# Edits to a nanobody designed against a bacterial NIPSNAP domain protein

The target is a bacterial NIPSNAP domain-containing protein, and the binder is a nanobody (VHH).

Target sequence: MLHLMYLLKPTQKAHLDMTAFWHWVEKRDEWFYRTLEMTGERRWYVRTIGDNVHCLEHYVTFADEAAWGQYRSAVSKLCKDPEWEKIRTEQSLWWEILDSSLLNDAPFIVNLRK

Starting binder sequence: QVQLQESGGGTVQPGGSLKLSCSAAPEIAFRIRNMGWFRQAPGQEREFVAGINPSGRKAYYADSVKGRFTISRDNAMNAVYLQMNSVKAEDTAVYYCAAGVADFHIYDEADVDYWGQGTQVTVSS

Here is the predicted structure of the unmutated complex.
Amino acid sequence: MLHLMYLLKPTQKAHLDMTAFWHWVEKRDEWFYRTLEMTGERRWYVRTIGDNVHCLEHYVTFADEAAWGQYRSAVSKLCKDPEWEKIRTEQSLWWEILDSSLLNDAPFIVNLRK
Amino acid sequence: QVQLQESGGGTVQPGGSLKLSCSAAPEIAFRIRNMGWFRQAPGQEREFVAGINPSGRKAYYADSVKGRFTISRDNAMNAVYLQMNSVKAEDTAVYYCAAGVADFHIYDEADVDYWGQGTQVTVSS
């Protein structure tokens, strides 16, 4: 299983109204992924200790490399649609993308019951 | 029509320095997010060299060039640069400018939406 991670820093605008920021994040999550059926579970975290405190970590999961490939292709195609791209680029009012990475599962299985 | 244009390639001695430049055409510049450099040596597959996020604050490198090469970008000029220091014979390749339209980092060819034509770098004594 693969996991795409984003590290996101809220802007000064976001800090002036964190309630509006979180409302926007929730709506954006629904909008961004509504047609991206190759994606699995999504998670959102806020960093509380360490570097980049108060930045968000966002994870999206893919079953395999084929699903990841379909995601890359689908997003590239959507980014060429002017109406979709207009909405996507509004994100710069609310956050800066500091980092992204792709992770594979570690080569062992955690038996959680289970 | 050229969407990404490289310059600055040439011949350099081992241990020397060279700076590559790449500019994005205005018609794609607003769409570009991550930018970077790939290279292809004769008889080899094209490989990732360096990438940089949209703000220019996060640079990322292949292990083979880390500490020797520096990527930077100038968003006012829609340009990305590769400063190559302490060059080695192994750095001889055609260097390609690369750009992606999605928000994730570019690490392999499938992440890239726009390619430059390539510029030759030759490291010879």
């Amino acid at each position: 299983m693969l996991h795409l991670m984003y590290l996101l820093k809220p802007t000064q605008k976001a800090h002036l109204d964190m309630t509006a920021f979180w409302h926007w994040v929730e709506k954006r999550d629904e909008w961004f992924y509504r047609t991206l059926e190759m994606t699995g579970e999504r998670r959102w975290y806020v960093r509380t200790i360490g570097d980049n405190v108060h930045c968000l970590e966002h994870y999206v999961t893919f079953a395999d490399e084929a699903a990841w490939g379909q995601y890359r292709s689908a997003v590239s195609k959507l980014c060429k649609d002017p109406e979709w791209e207009k909405i996507r680029t509004e994100q710069s009012l609310w956050w800066e993308i500091l980092d992204s990475s792709l992770l594979n599962d570690a080569p062992f299985i955690v038996n959680l019951r289970k | 029509q050229v969407q990404l244009q490289e310059s600055g390639g040439g011949t350099v001695q081992p241990g020397g320095s060279l700076k590559l430049s790449c500019s994005a055409a205005p018609e794609i510049a607003f769409r570009i997010r991550n930018m970077g450099w790939f290279r292809q040596a004769p008889g080899q597959e094209r490989e990732f060299v360096a990438g940089i996020n949209p703000s220019g604050r996060k640079a990322y490198y292949a292990d083979s060039v880390k500490g020797r090469f520096t990527i930077s970008r100038d968003n006012a000029m829609n340009a990305v640069y590769l400063q190559m220091n302490s060059v080695k014979a192994e750095d001889t390749a055609v260097y390609y400018c690369a750009a992606g339209v999605a928000d994730f980092h570019i690490y392999d060819e499938a992440d890239v939406d726009y390619w430059g034509q390539g510029t030759q770098v030759t490291v010879s004594s």

The site spans helices and strands. In the starting design, the binder's CDR2 lies along the target strand from Glu96 to Asp99, while CDR3 reaches target Ser100 and helical residues including Trp68, Tyr71, Arg72 and Arg88. Numbering is sequential along each chain rather than by an antibody scheme.

All structures and binding changes are computed, and none is confirmed by measurement. Each mutant is made from the best design so far and compared with it.

1. S55L+Y107I is predicted to destabilize binding. Binder Ser55, in CDR2, hydrogen-bonds to target Glu96, whereas leucine can only rest against it. In CDR3, Tyr107 grazes target Ser100, and isoleucine makes no lasting contact. Trading a polar partner for a hydrocarbon beside a carboxylate may account for the loss. The starting design is kept.

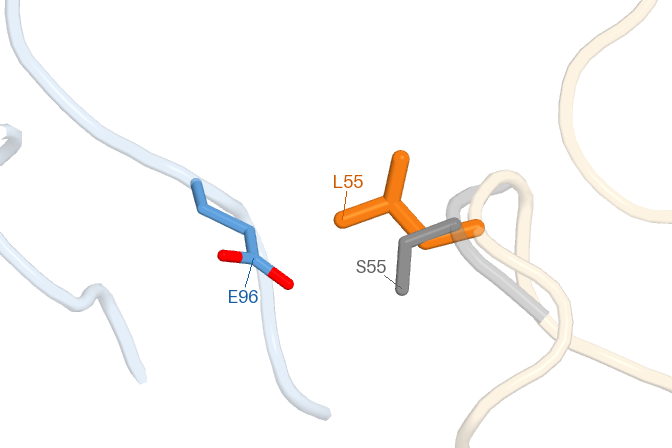
S55L beside target Glu96, with the old side chain gray, the new one orange and target residues blue, as in all close-ups. Each close-up shows one of several predicted models, with close polar atoms joined by dashes; the text follows the consensus of the predictions, so the two can differ.

2. Where F104L+D111S is made, predicted affinity slips. Before these CDR3 edits, binder Phe104 lies against target Trp68, Tyr71 and Arg72, and Asp111 forms a salt bridge with Arg72. The mutant cannot be placed with confidence, so its contacts are unknown. Losing either the ring or the charge could weaken the hold on this helix. Neither edit is retained.

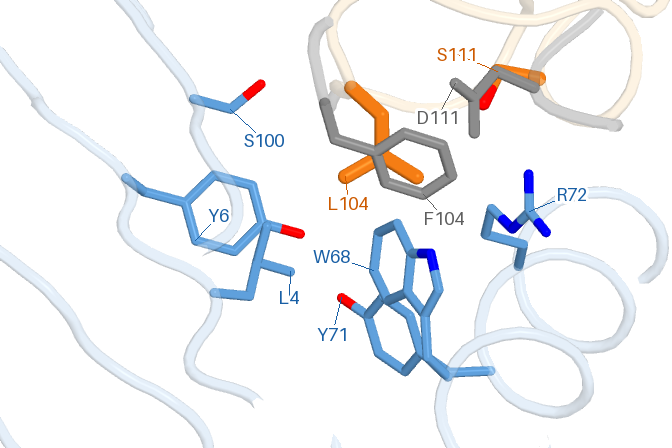
F104L+D111S with target Leu4, Tyr6, Trp68, Tyr71, Arg72 and Ser100.

3. In the presence of F104Y+A110L, modelled binding appears enhanced. Binder Tyr104 keeps the phenylalanine's contacts and also reaches target Leu4 and Tyr6. Leu110, also in CDR3, settles against target Arg72, which alanine only brushes. Both larger side chains plausibly bury more surface, though their contributions cannot be separated. This mutant becomes the best design so far.

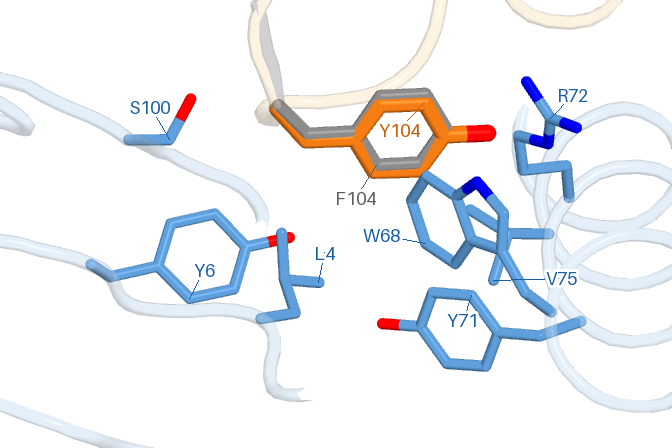
F104Y among target Leu4, Tyr6, Trp68, Tyr71, Arg72, Val75 and Ser100.

4. V101S+H105W is predicted to be affinity-reducing. At CDR3 position 101, serine keeps the contact with target Cys79 and the backbone hydrogen bond to Arg88, but loses valine's contacts with Ser76 and Lys80. Trp105 lacks the histidine's hydrogen bond to target Asp99 and makes less contact with Ser100. Binder Lys58 also parts from Asp99. Either edit could be responsible, and the pair is dropped.

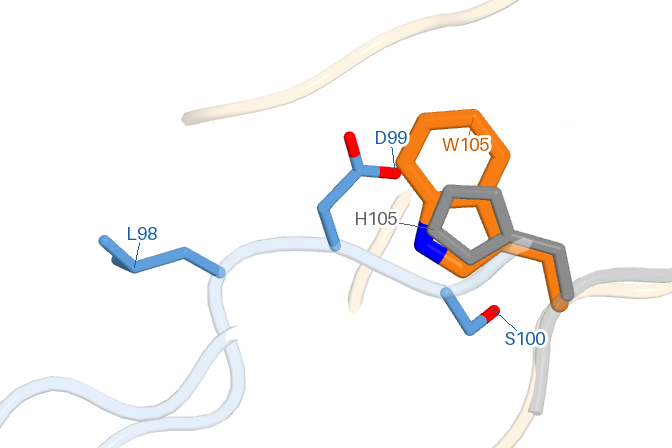
H105W with target Leu98, Asp99 and Ser100.

5. D108K+Y114M greatly weakens predicted affinity for the target. Binder Asp108, in CDR3, forms a salt bridge with target Arg72, but lysine finds no steady partner. Met114 loses the tyrosine's marginal contact with target Lys80, and salt bridges from binder Lys58 and Asp113 also disappear. Placing a positive charge near Arg72 is the likeliest cause. The edits are discarded.

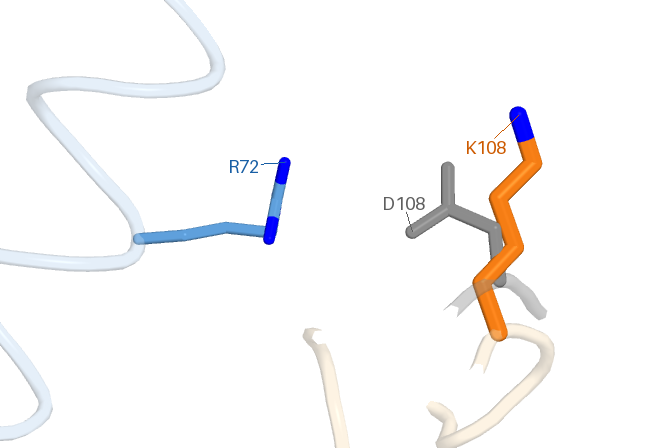
D108K with target Arg72.

6. K58V+D113W is predicted to be strongly destabilizing for binding. The edits remove a salt bridge from CDR2 Lys58 to target Asp99, along with the hydrogen bond to target Ser76 and salt bridge to Lys80 made by CDR3 Asp113. No reliable pose emerges. Lost charge pairing or the bulk of tryptophan might be responsible, and mutant 3 remains the best design so far.

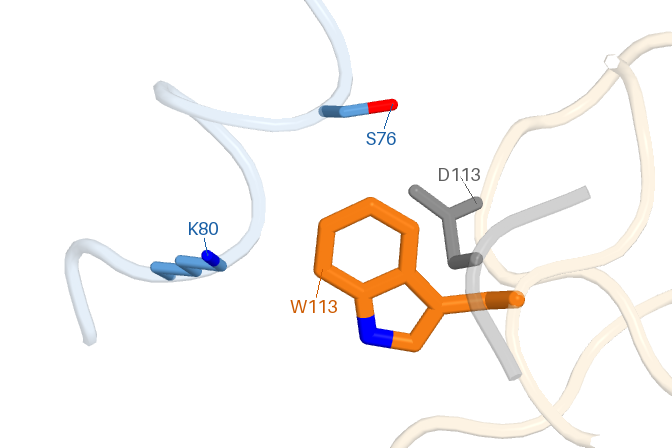
D113W with target Ser76 and Lys80.

7. With R57Y+D103I, computed affinity falls sharply. Binder Arg57, in CDR2, pairs with target Glu96. Asp103, in CDR3, pairs with target Arg88, hydrogen-bonds to Gln91 and touches Ile97. The mutant's placement is uncertain, but neither replacement can form a salt bridge, and isoleucine seems ill suited to the polar groups around position 103. Both edits are set aside.

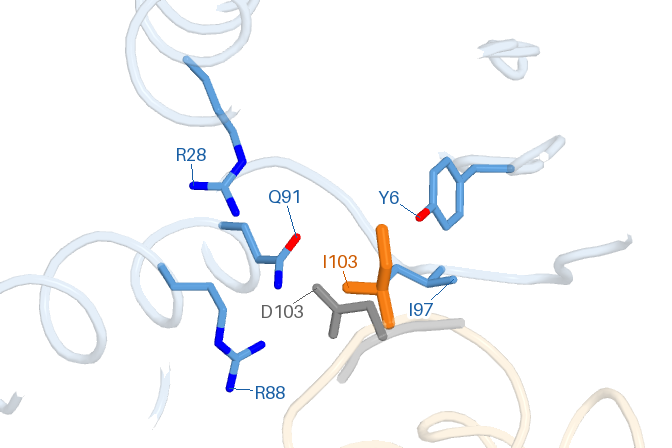
D103I with target Tyr6, Arg28, Arg88, Gln91 and Ile97.

8. In the presence of D111L+D113M, modelled binding appears greatly diminished. Hydrophobic side chains replace the CDR3 carboxylates that pair with target Arg72 and Lys80. The resulting pose is unreliable, so it is only an inference that leaving both basic residues with less opposing charge is costly. The mutant is not carried forward.

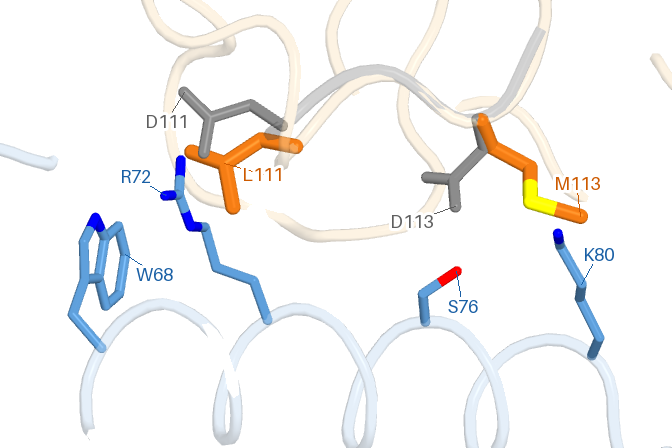
D111L+D113M laid onto the earlier design's pose, with target Trp68, Arg72, Ser76 and Lys80.

9. Y104L+L110M is predicted to be strongly affinity-reducing, and its binding mode is unresolved. The edits replace the binder ring lying among target Leu4, Tyr6, Trp68, Tyr71 and Arg72, and the leucine resting on Arg72. As in mutant 2, leucine at 104 accompanies a decline, suggesting that this largely aromatic patch prefers a broad, flat partner. Tyr104 and Leu110 stay.

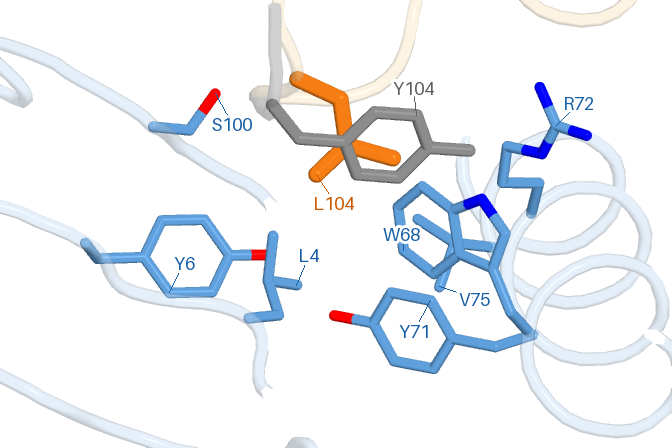
Y104L among target Leu4, Tyr6, Trp68, Tyr71, Arg72, Val75 and Ser100.

10. R31K+K58R markedly weakens predicted affinity. In CDR1, Lys31 loses the arginine's faint contact with target Lys80. In CDR2, Arg58 lies against target Leu98 instead of forming the lysine's salt bridge with Asp99, and binder Arg57 comes near the like-charged target Lys9. Both edits preserve charge, so side-chain geometry may matter, although the contacts do not fully explain so large a loss. Neither is kept.

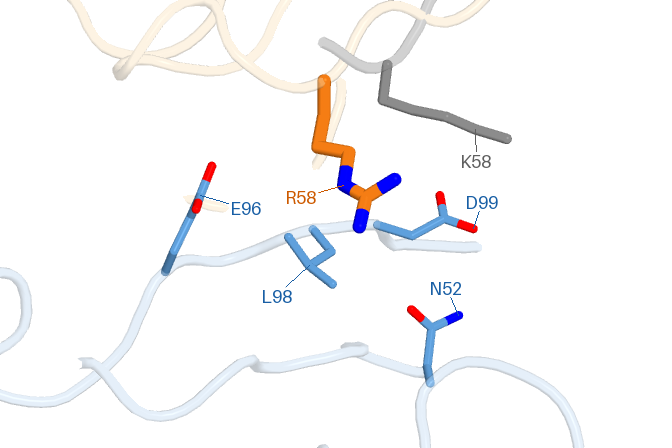
K58R with target Asn52, Glu96, Leu98 and Asp99.

11. For Y104R+D108G, the prediction is a large destabilization of binding. The binder loses its ring in the aromatic patch and the salt bridge from Asp108 to target Arg72. No trustworthy pose is obtained. The new arginine could be repelled by Arg72, and glycine may loosen CDR3. The best design so far is unchanged.

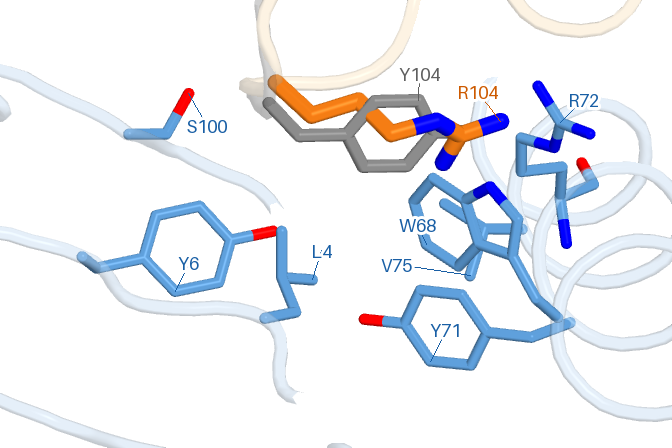
Y104R laid onto the earlier design's pose, with target Leu4, Tyr6, Trp68, Tyr71, Arg72, Val75 and Ser100.

12. Where Y104P+D113E is made, predicted affinity drops steeply, and the pose is again in doubt. Proline removes the binder's aromatic ring and constrains the CDR3 backbone. Glutamate preserves the charge that faces target Ser76 and Lys80 but lengthens the side chain. The other replacements of the ring point toward position 104, without clearing D113E. Neither edit is adopted.

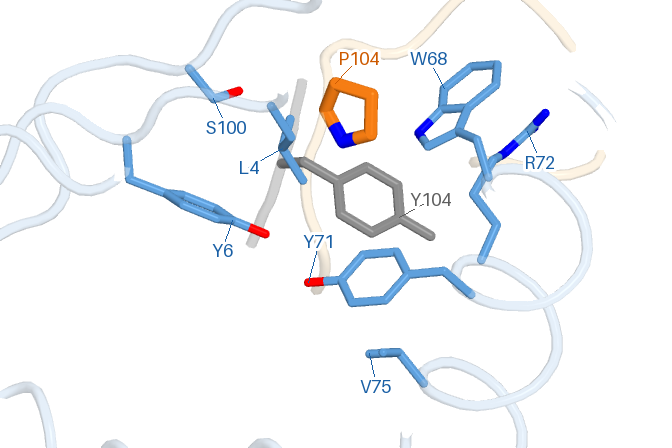
Y104P among target Leu4, Tyr6, Trp68, Tyr71, Arg72, Val75 and Ser100.

13. With N53F+D113A, modelled binding appears greatly enhanced. Binder Asn53, in CDR2, only skims target Ile97 and Leu98, whereas phenylalanine lies along Ile97, Leu98, Asp99 and Ser100. Ala113 gives up the aspartate's contacts with target Ser76 and Lys80, showing them to be dispensable in this combination. Binder Asp103 gains a salt bridge with target Arg28, and His105 shifts its hydrogen bonding from Asp99 to Ser100. Better coverage of the strand is the probable benefit, though N53F is not tested alone. This mutant becomes the best design so far.

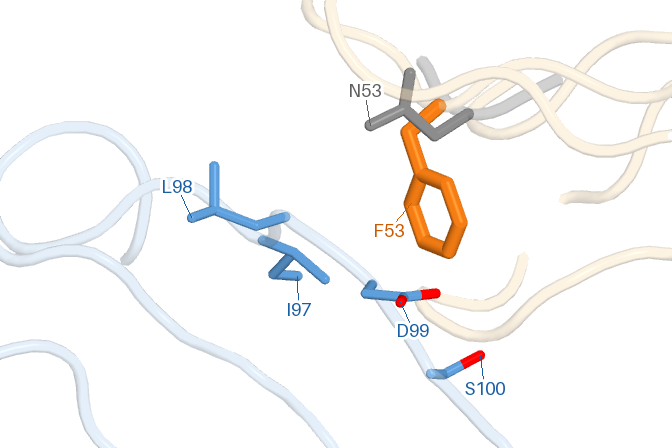
N53F with target Ile97, Leu98, Asp99 and Ser100.

14. D103E+D108S is predicted to be affinity-reducing. Binder Glu103 keeps the links to target Arg28, Arg88, Gln91 and Ile97 and adds contact with Tyr6. In CDR1, Phe30 now touches target Thr89 and Arg31 pairs with Glu85. However, Ser108 offers target Arg72 only a hydrogen bond in place of a salt bridge, and binder Ser55 loses its hydrogen bond to Glu96. The missing charge at 108 may outweigh the gains. The mutant is dropped.

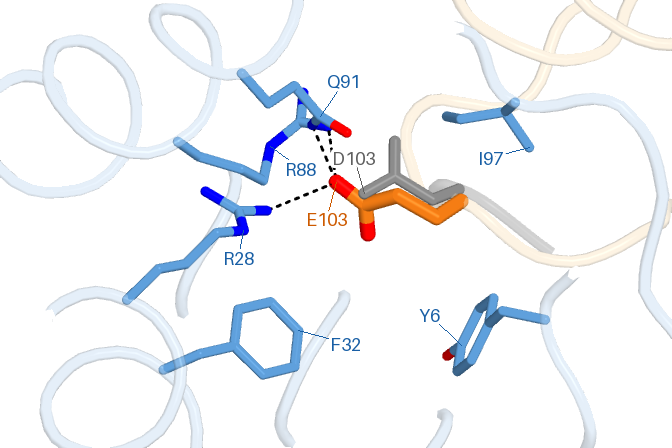
D103E with target Tyr6, Arg28, Phe32, Arg88, Gln91 and Ile97.

15. D103E+H105W improves predicted affinity for the target. Binder Glu103 and CDR1 gain the same contacts as in mutant 14, but Asp108 is intact. Trp105 exchanges the histidine's hydrogen bonds to target Ser100 for wider packing across Leu4, Trp68, Ser100, Ser101 and Leu102. This apparently offsets the loss of the bonds from binder Ser55 and Arg57 to target Glu96. Tryptophan does not reach this hydrophobic surface in mutant 4, so its value probably depends on the surrounding residues. This mutant is now the best design so far.

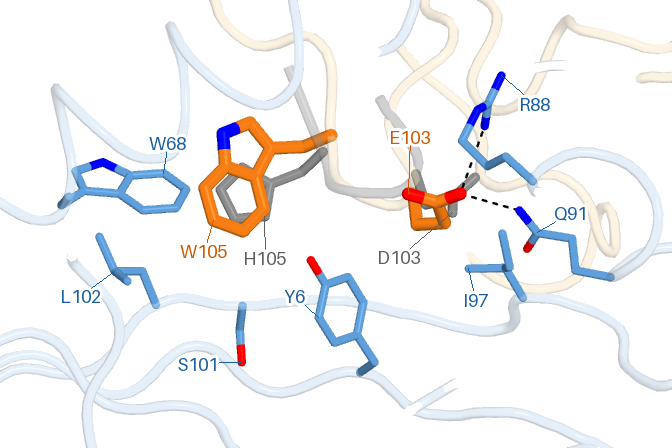
D103E+H105W with target Tyr6, Trp68, Arg88, Gln91, Ile97, Ser101 and Leu102.

16. K58E+V101F is predicted to destabilize binding severely. Binder Lys58 rests against target Asp99, and glutamate puts a like charge there. Phe101 keeps the valine's contact with target Cys79 and backbone hydrogen bond to Arg88, gaining no new partner for its bulk. Repulsion at Asp99 is the more evident explanation. Both edits are discarded.

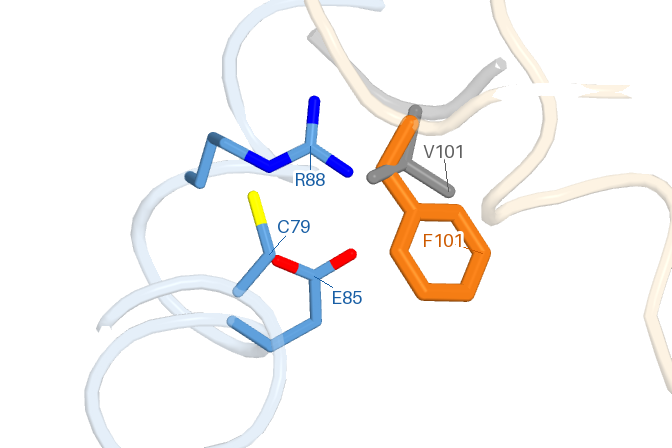
V101F with target Cys79, Glu85 and Arg88.

17. Where R31H+F53E is made, computed affinity declines sharply. Binder His31 hydrogen-bonds to target Glu85 but lacks the arginine's salt bridge there and its hydrogen bonds to Cys79 and Arg88. Glu53 abandons the phenylalanine's packing on target Leu98, Asp99 and Ser100, and binder Pro54 and Ser55 also lose strand contacts. Although Arg57 regains its salt bridge with target Glu96, both CDR1 and CDR2 seem less well anchored. Neither edit is retained.

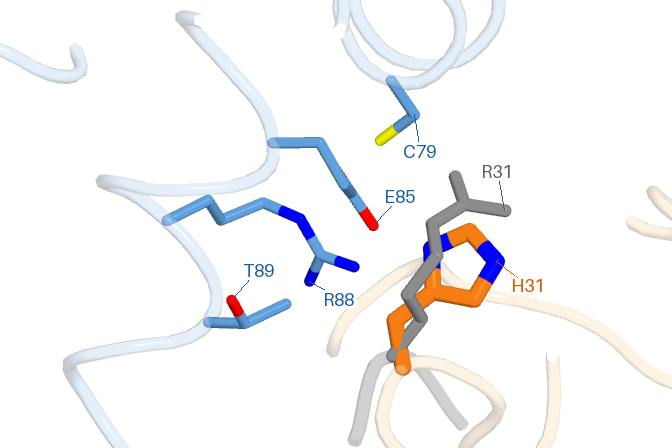
R31H with target Cys79, Glu85, Arg88 and Thr89.

The best design overall is mutant 15, which carries N53F+D103E+F104Y+H105W+A110L+D113A. Its interface is modelled with confidence, and it is predicted to bind far better than the starting design.

Final binder sequence: QVQLQESGGGTVQPGGSLKLSCSAAPEIAFRIRNMGWFRQAPGQEREFVAGIFPSGRKAYYADSVKGRFTISRDNAMNAVYLQMNSVKAEDTAVYYCAAGVAEYWIYDELDVAYWGQGTQVTVSS

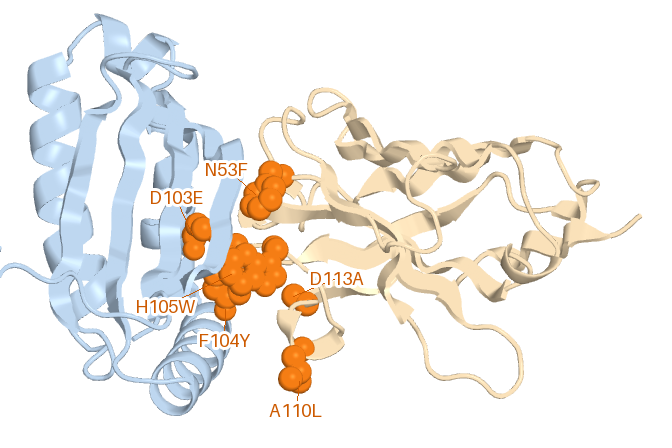
The whole final complex, with the target pale blue, the binder pale orange and side chains that differ from the start as orange spheres.

Against this target, the predictions favor aromatic packing flanked by matched charges, with the caveat that every edit is tested in a pair. The favored rings are tyrosine at binder position 104 against target Tyr6 and Trp68, phenylalanine at 53 along Leu98 to Ser100, and, in this background, tryptophan at 105 against Leu4, Trp68 and Leu102. Acidic side chains are favored at binder 103, facing target Arg28 and Arg88, and at 108 and 111, facing Arg72. Binder Arg31 suits target Glu85, Lys58 suits Asp99, and Val101 suits the surface at Cys79. Position 113 tolerates alanine, and side-chain bonds to target Glu96 appear expendable.

The predictions disfavor a non-aromatic residue at binder 104, loss of the acids facing the target's arginines, and replacement of Lys58, even by arginine. They also argue against like charges beside target Arg72 or Asp99 and, less certainly, against enlarging the side chain at binder 113.